Side-chain replacements in a minibinder against holo-[acyl-carrier-protein] synthase

The binder covers a largely helical surface of holo-[acyl-carrier-protein] synthase from Actinomycetes, together with adjoining loops and a short stretch of strand. It is 63 residues long and presents two helices to this surface.

Target sequence: MNASLLRVGVDMVNIRELANMLETSETTFLDSCWTEAEQTYCAGSVPRLAARWAAKEAAMKALGHGLGEVDPLDIEVQAVEGEAPTLHLRASAAAYAAEAEINSLALSLTHETDFALAFVVALGAGAISESPAQTAVRLAVTDGFPTREPGSTTTPLVTP

Starting binder: SYEMYEILKYLFEKSQEKLREMLENGASDEEFAKAIKFYRWVKEEIKKNGLEELLELDLEFDI

Predicted starting complex, target first:
């Protein structure tokens, strides 16, 4: 296993406060922040919706990019019967994960009477703040420097 | 709460952006009414949570 970077995010959401907002917003708040699949799974359960919001916030913290940079609809909590929930990233969220060279995310959710909590662990090979120069150096080392010329003399350095 | 501040800030900015897009590109009367209703709802939630500083964002509609 080659895990050179670990990132974490944690978030906690007040269920009652979220419930009050959902009660008065018709569908616009819900539709702006939770995907159709999430709404179907949660089936109106505010604790479940709060856990998913906590998961989105925790994921954004792990990515290092918050609301406004990342659309909450681009982070989807997927539930499969009998399995732990997972995160699916798309569009802006997927782009930031790729920039950080994150290639897997783990999610844990829970909720109690008053609060929902989410914890996200992100695993990958790179750093969040890798500069373009650092990226270019890493790619050059990975691809093999001047050894990509078949049939050439095996001189890796050409600077006279 | 801290989560309420971030959520309401996001929703306020999105509601204004939506209205701006509709003014630029046009929209049906129903779409305008829904967007205005949501914008007003966000402002009321901001007030209810004591977060009136958010109402001082650069773009504000008088509606």

On the target, Met21, Phe29 and Trp53 offer nonpolar surface, as do Leu67 and Pro72, while Asp11, Glu17, Glu26 and Glu57 supply negative charge. All structures and outcomes here come from computer prediction, and none is measured. Each variant is built from and compared with the reference, the best design so far.

1. The binder is altered by four replacements: glutamate 3 to lysine, methionine 4 to leucine, tyrosine 10 to arginine and phenylalanine 38 to tyrosine. Its predicted grip is greatly loosened. In the reference, these first-helix positions meet the target's Val13, Met21 and Leu67, among others, and Phe38 of the second helix lies against its Thr28 and Phe29. The variant cannot be placed reliably, and no single replacement can be blamed.

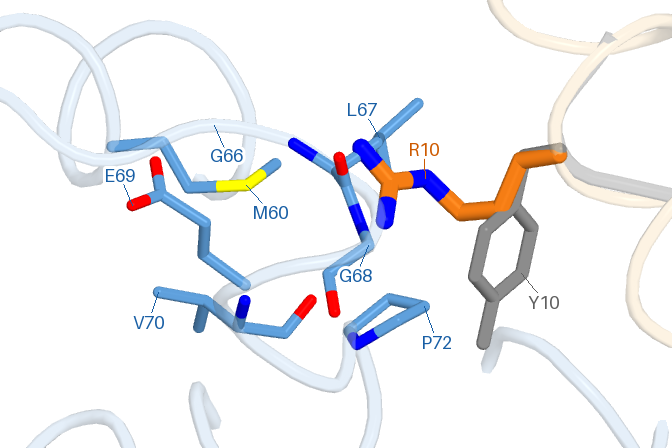
Tyrosine 10 to arginine, overlaid on the earlier pose near target Leu67, Gly68 and Pro72, with the old side chain gray, the new one orange and the target's residues blue. Each close-up shows one of several predicted models, with close polar atoms joined by dashes; the text counts only contacts that most of the models share.

2. Changing tryptophan 41 to phenylalanine brings a large decrease in predicted binding. Trp41, in the second helix, rests on the target's Met21, Thr24, Ser25 and Phe29 and hydrogen-bonds to Thr24, including its backbone. Phenylalanine is smaller and lacks the indole NH, so it probably sacrifices both packing and hydrogen bonding, although its pose is uncertain.

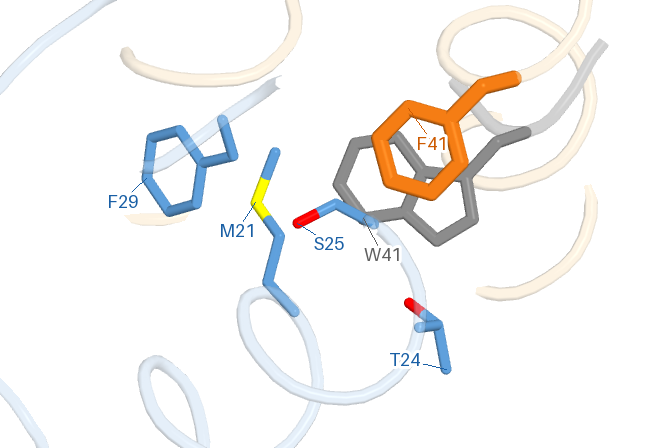
Tryptophan 41 to phenylalanine, with target Met21, Thr24, Ser25 and Phe29.

3. For isoleucine 7 to tyrosine, the predicted outcome is a loss of affinity. Ile7 reaches from the first helix to the target's Phe29 and Trp53. The variant has no dependable pose, but a bulky, rigid ring with a polar tip may fit poorly between these aromatic residues.

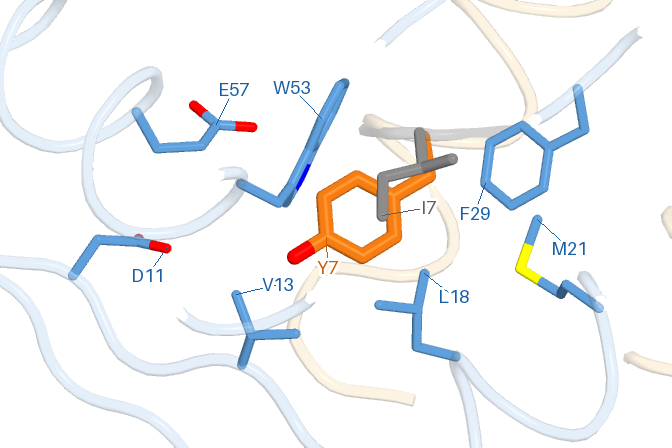
Isoleucine 7 to tyrosine, near target Met21, Phe29 and Trp53.

4. With methionine 4 to leucine, isoleucine 7 to leucine, tyrosine 10 to phenylalanine and tryptophan 41 to phenylalanine, predicted binding worsens. All four positions pack against the target in the reference, and their new contacts cannot be assigned. Losing Trp41 is a plausible cause, although that replacement costs more on its own.

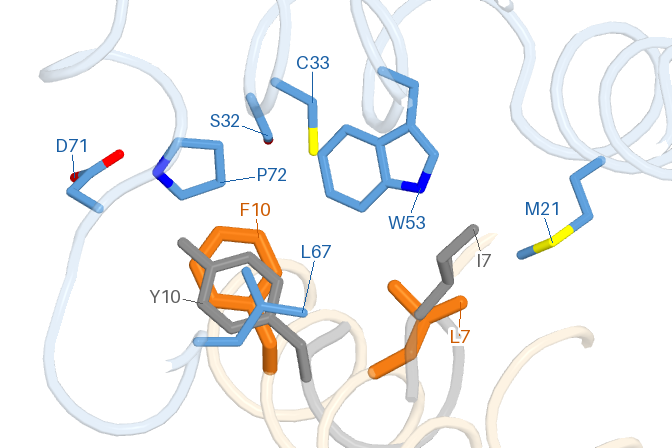
Tyrosine 10 to phenylalanine and isoleucine 7 to leucine, near target Met21, Trp53, Leu67 and Pro72.

5. Once glutamate 13 to isoleucine is introduced, the design is predicted to be a tighter binder. Neither side chain at this first-helix position makes steady contact with the target, so the contacts do not explain the gain. The variant becomes the reference.

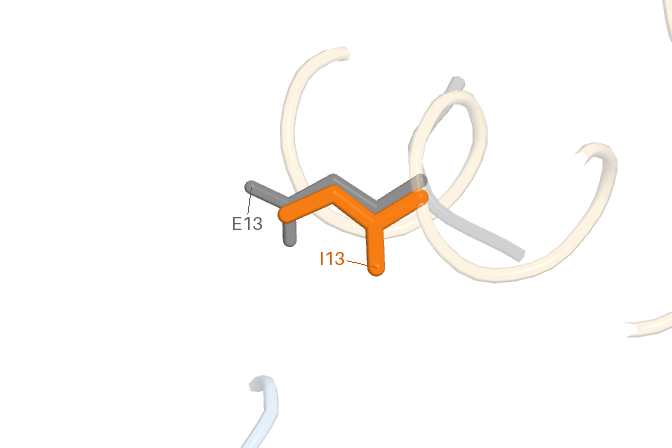
Glutamate 13 to isoleucine, with no target residue close enough to draw.

6. With isoleucine 7 to methionine, tyrosine 10 to phenylalanine and lysine 37 to arginine in place, the target is predicted to be engaged better than by the reference. Ile7 now meets the target's Met21 and Trp53, and the flexible methionine reaches Phe29 as well. Phe10 keeps the target's Leu67 and Pro72 but leaves Gly68, while Arg37 preserves the salt bridge to its Glu26. Elsewhere, binder Lys14 pairs with target Asp71, and binder Lys34 hydrogen-bonds to target Thr27. The credit cannot be divided, and all three replacements are carried forward.

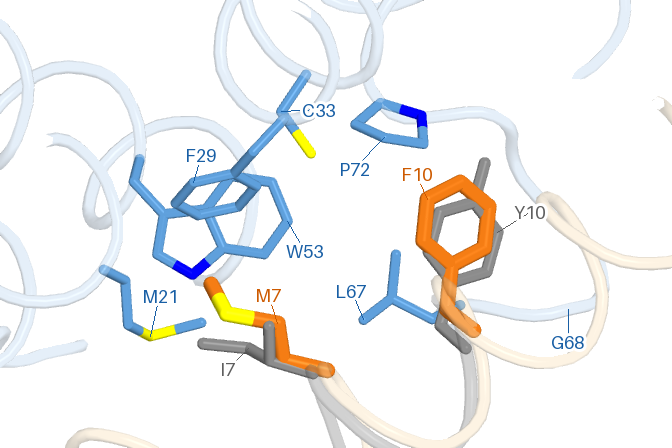
Tyrosine 10 to phenylalanine and isoleucine 7 to methionine, with target Met21, Phe29, Trp53, Leu67 and Pro72.

7. The binder receives tyrosine 2 to tryptophan, lysine 14 to tyrosine and tryptophan 41 to glutamine. Its modelled grip is much loosened, and no reliable pose emerges. Tyr2 has no steady partner in the reference, whereas Lys14 contacts the target's Ser32 and Asp71. Glutamine can donate a hydrogen bond but lacks the broad ring of Trp41, a likely contributor given variant 2.

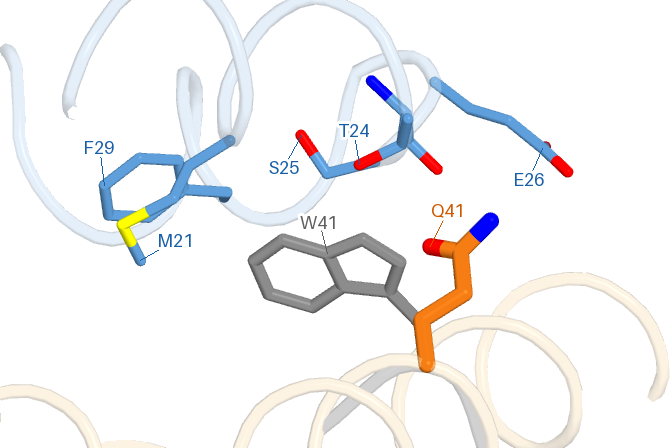
Tryptophan 41 to glutamine, overlaid on the earlier pose near target Met21, Thr24 and Phe29.

8. Combining glutamate 3 to serine, glutamate 6 to arginine, arginine 40 to lysine and asparagine 49 to methionine gives an increase in predicted binding. Both glutamates only graze the target. In their place, Ser3 hydrogen-bonds to its Asp11 and Trp53, and Arg6 forms a salt bridge with its Glu57, so removing negative charge plausibly suits this acidic region. Met49 adds second-helix packing on the target's Glu17 and Met21, while position 40 stays out of contact. Binder Met4 and Met7 also extend their packing, although the Asp71 and Thr27 interactions disappear. All four replacements enter the reference, their separate effects unresolved.

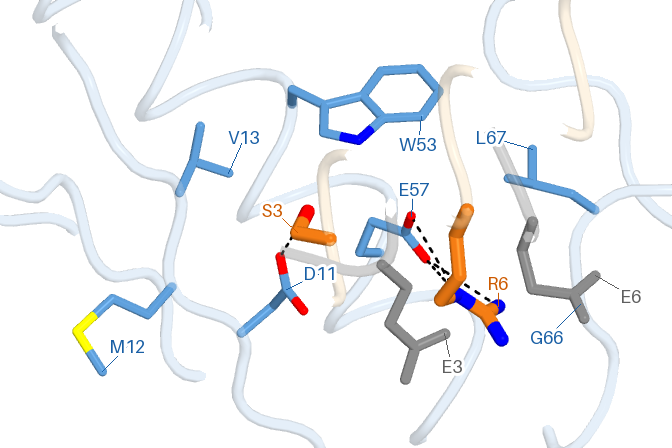
Glutamate 3 to serine and glutamate 6 to arginine, with target Asp11, Trp53 and Glu57.

9. For methionine 4 to proline, phenylalanine 10 to methionine, arginine 37 to leucine and methionine 49 to histidine, the prediction is a large loss of affinity. Pro4 gives up the target's Glu17, Leu18 and Met21, and Leu37 cannot keep the salt bridge to its Glu26. His49 trades packing for a hydrogen bond to target Glu17. Met10 touches more target residues than Phe10, but this does not rescue the combination.

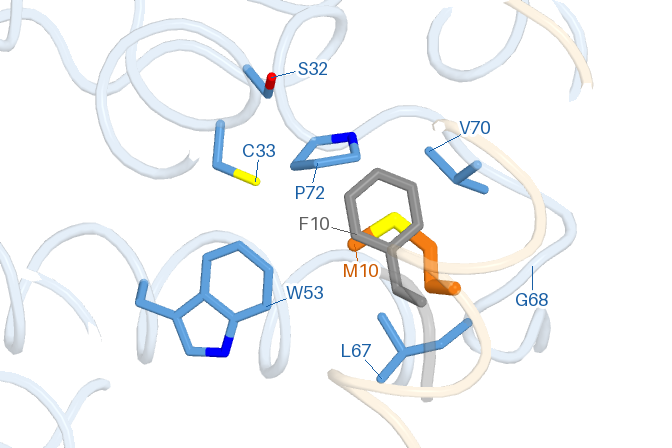
Phenylalanine 10 to methionine, with target Trp53, Leu67, Gly68 and Pro72.

10. With glutamate 45 to glutamine, predicted binding holds. This second-helix residue still lies against the target's Met21 but loses its hydrogen bond to Thr24. Neither that bond nor the charge seems essential. The reference is unchanged.

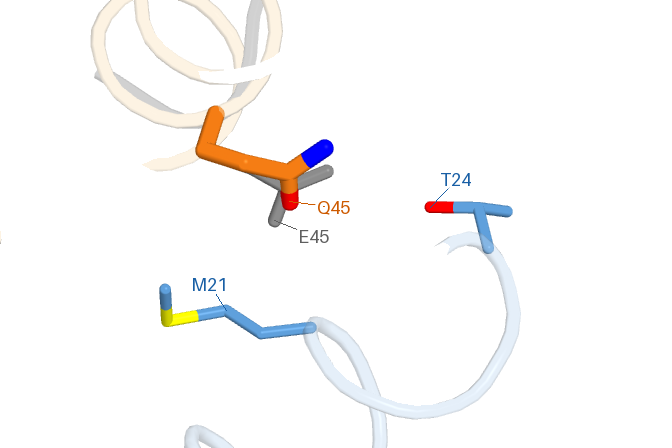
Glutamate 45 to glutamine, with target Met21 and Thr24.

11. Once alanine 33 to serine is introduced, the design is predicted to bind neither more tightly nor more weakly. This second-helix position has no steady target contact in either form, so the hydroxyl apparently has nothing to add. Ala33 stays.

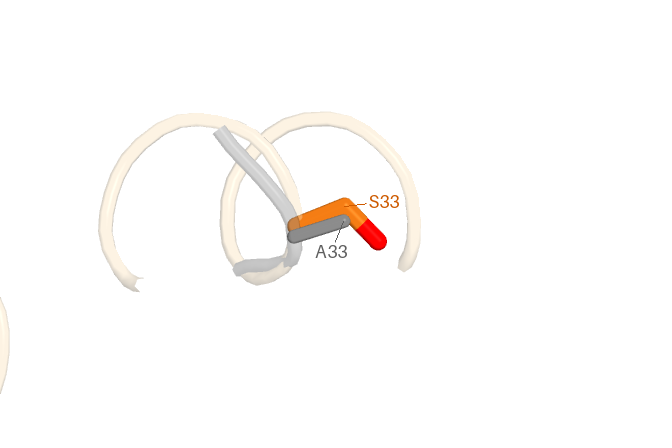
Alanine 33 to serine, with no target residue near enough to show.

12. With lysine 34 to arginine in place, the target is predicted to be engaged about as well as by the reference. From the second helix, lysine brushes the target's Thr27 and Thr28, and arginine only Thr28. Such a marginal contact appears indifferent to the choice of basic residue, and Lys34 is retained.

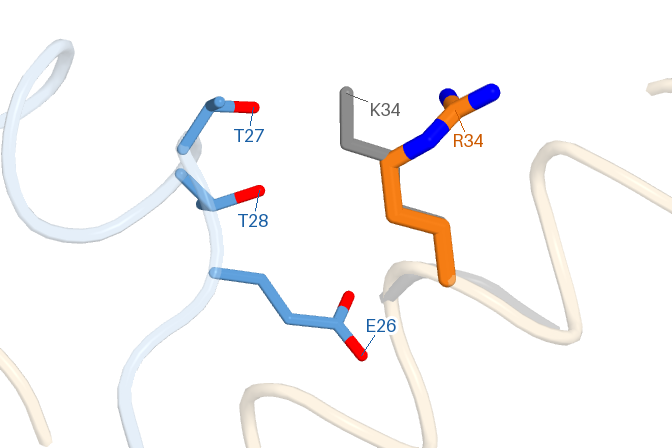
Lysine 34 to arginine, near target Glu26, Thr27 and Thr28.

13. The binder is altered by phenylalanine 10 to isoleucine. Its predicted grip is sharply loosened. Isoleucine still meets the target's Leu67 and Pro72, but binder Met4 loses target Leu18, Met7 loses Trp34, and the Ser1 backbone loses Glu17. The salt bridge from binder Lys14 to target Asp71 returns without offsetting the loss. A flat ring may seat the first helix better than a short, branched side chain does.

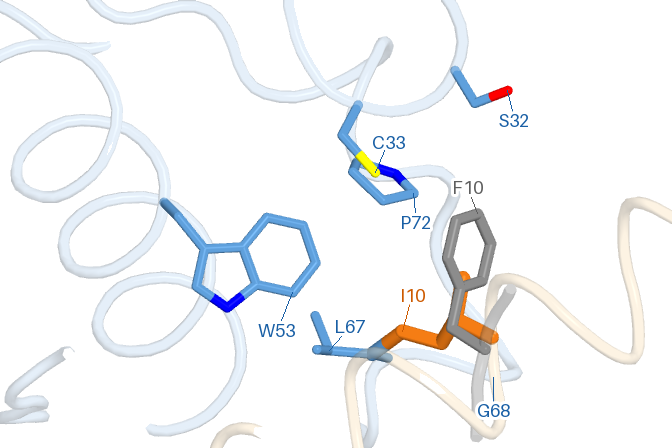
Phenylalanine 10 to isoleucine, with target Trp53, Leu67 and Pro72.

14. Together, serine 3 to arginine, methionine 7 to isoleucine and phenylalanine 10 to tryptophan cause a large decrease in predicted binding. Arg3 forms a salt bridge with the target's Asp11, and Trp10 adds its Cys33. However, Ile7 keeps only target Trp53, abandoning Met21, Phe29, Cys33 and Trp34, and binder Arg6 no longer packs against Glu57. Lost nonpolar packing may outweigh the additions, though no replacement is isolated.

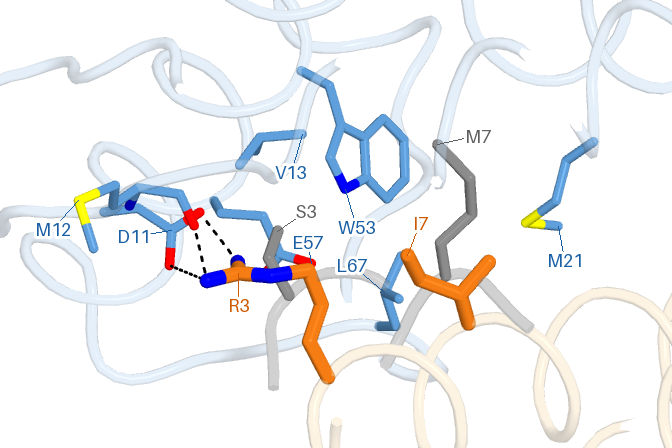
Methionine 7 to isoleucine and serine 3 to arginine, with target Asp11, Met21, Trp53 and Glu57.

15. For leucine 11 to glutamine, lysine 34 to alanine and methionine 49 to asparagine, the computed outcome is a large loss of affinity. Gln11, in the first helix, stays against the target's Phe29 and hydrogen-bonds to its Ser32. Ala34 gives up only glancing contacts, while Asn49 loses the target's Glu17 and Met21. Making two nonpolar contact positions polar is the likeliest cause.

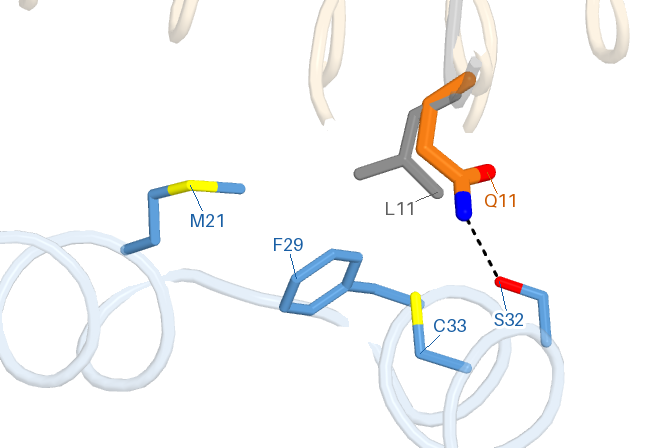
Leucine 11 to glutamine, with target Phe29 and Ser32.

16. With serine 3 to glycine, lysine 34 to isoleucine and glutamate 45 to glutamine, modelled binding holds. Gly3 drops the hydrogen bonds to the target's Asp11 and Trp53, Gln45 drops the one to Thr24, and Ile34 just grazes Thr28. These bonds thus appear dispensable. The Ser1 backbone bond and the Met4 contact with target Leu18 also vanish, so their loss alone is unlikely to explain variant 13. The reference stands.

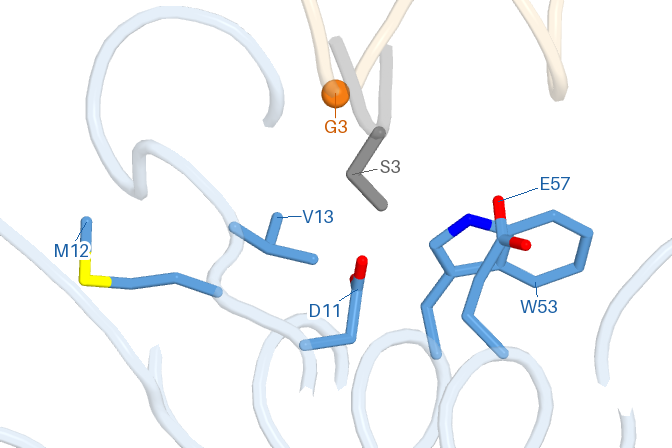
Serine 3 to glycine, near target Asp11, Val13 and Trp53.

17. Once phenylalanine 10 to methionine, arginine 37 to lysine, phenylalanine 38 to valine and methionine 49 to tryptophan are introduced, the design is predicted to be a far weaker binder. The pose shifts, and although Met10 adds the target's Trp53, the second helix loses much of its hold. Lys37 leaves target Glu26, Val38 leaves Phe29, and Trp49 merely brushes Asn20. Because lysine reaches Glu26 in the starting design, that loss may follow from the shift.

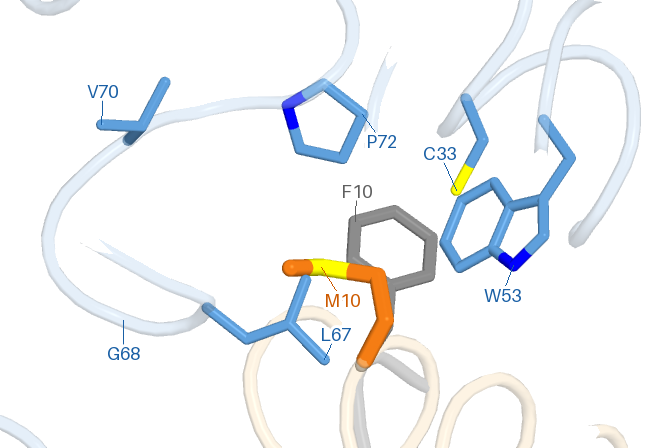
Phenylalanine 10 to methionine, with the old binder overlaid on the new pose near target Trp53, Leu67 and Pro72.

18. With phenylalanine 38 to leucine in place, the target is predicted to be engaged worse than by the reference. Phe38 lies firmly against the target's Thr28 and Phe29, whereas leucine only skims these and their neighbors. Binder Lys34 settles onto Thr28 without making up the difference. An aromatic ring probably fills this space better.

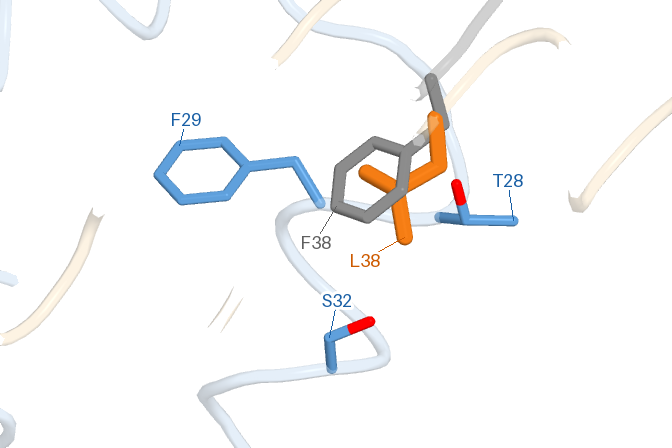
Phenylalanine 38 to leucine, with target Thr28, Phe29 and Ser32.

The best design is variant 8, which also carries the replacements of variants 5 and 6. It is predicted to bind far better than the starting design, and its interface is modelled with confidence.

Final binder: SYSMYRMLKFLFIKSQEKLREMLENGASDEEFAKAIRFYKWVKEEIKKMGLEELLELDLEFDI

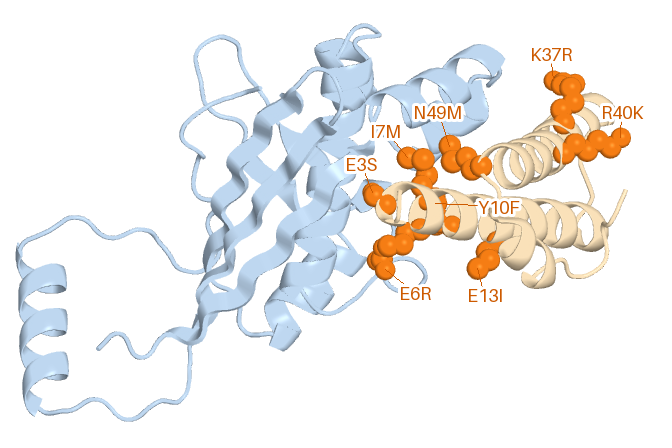
The final complex, with the target pale blue, the binder pale orange and the side chains that differ from the start shown as orange spheres.

The predictions favor a binder that covers the target's Met21, Phe29 and Trp53 with well-fitted nonpolar side chains. Single replacements give the clearest support to binder Trp41 beside target Thr24, Phe38 against Thr28 and Phe29, and Phe10 against Leu67 and Pro72. Combined replacements suggest flexible methionines at binder positions 4, 7 and 49, with leucine at 11.

Around this core, the favored design places Arg6 opposite target Glu57, Arg37 opposite Glu26, and a small, uncharged residue at position 3 near Asp11. Isoleucine at binder position 13 helps for reasons the contacts do not reveal, while positions 33, 34 and 45 tolerate the replacements tried. The predictions argue against shrinking the three aromatic anchors, placing tyrosine at position 7, or giving up nonpolar packing in exchange for an extra hydrogen bond or salt bridge.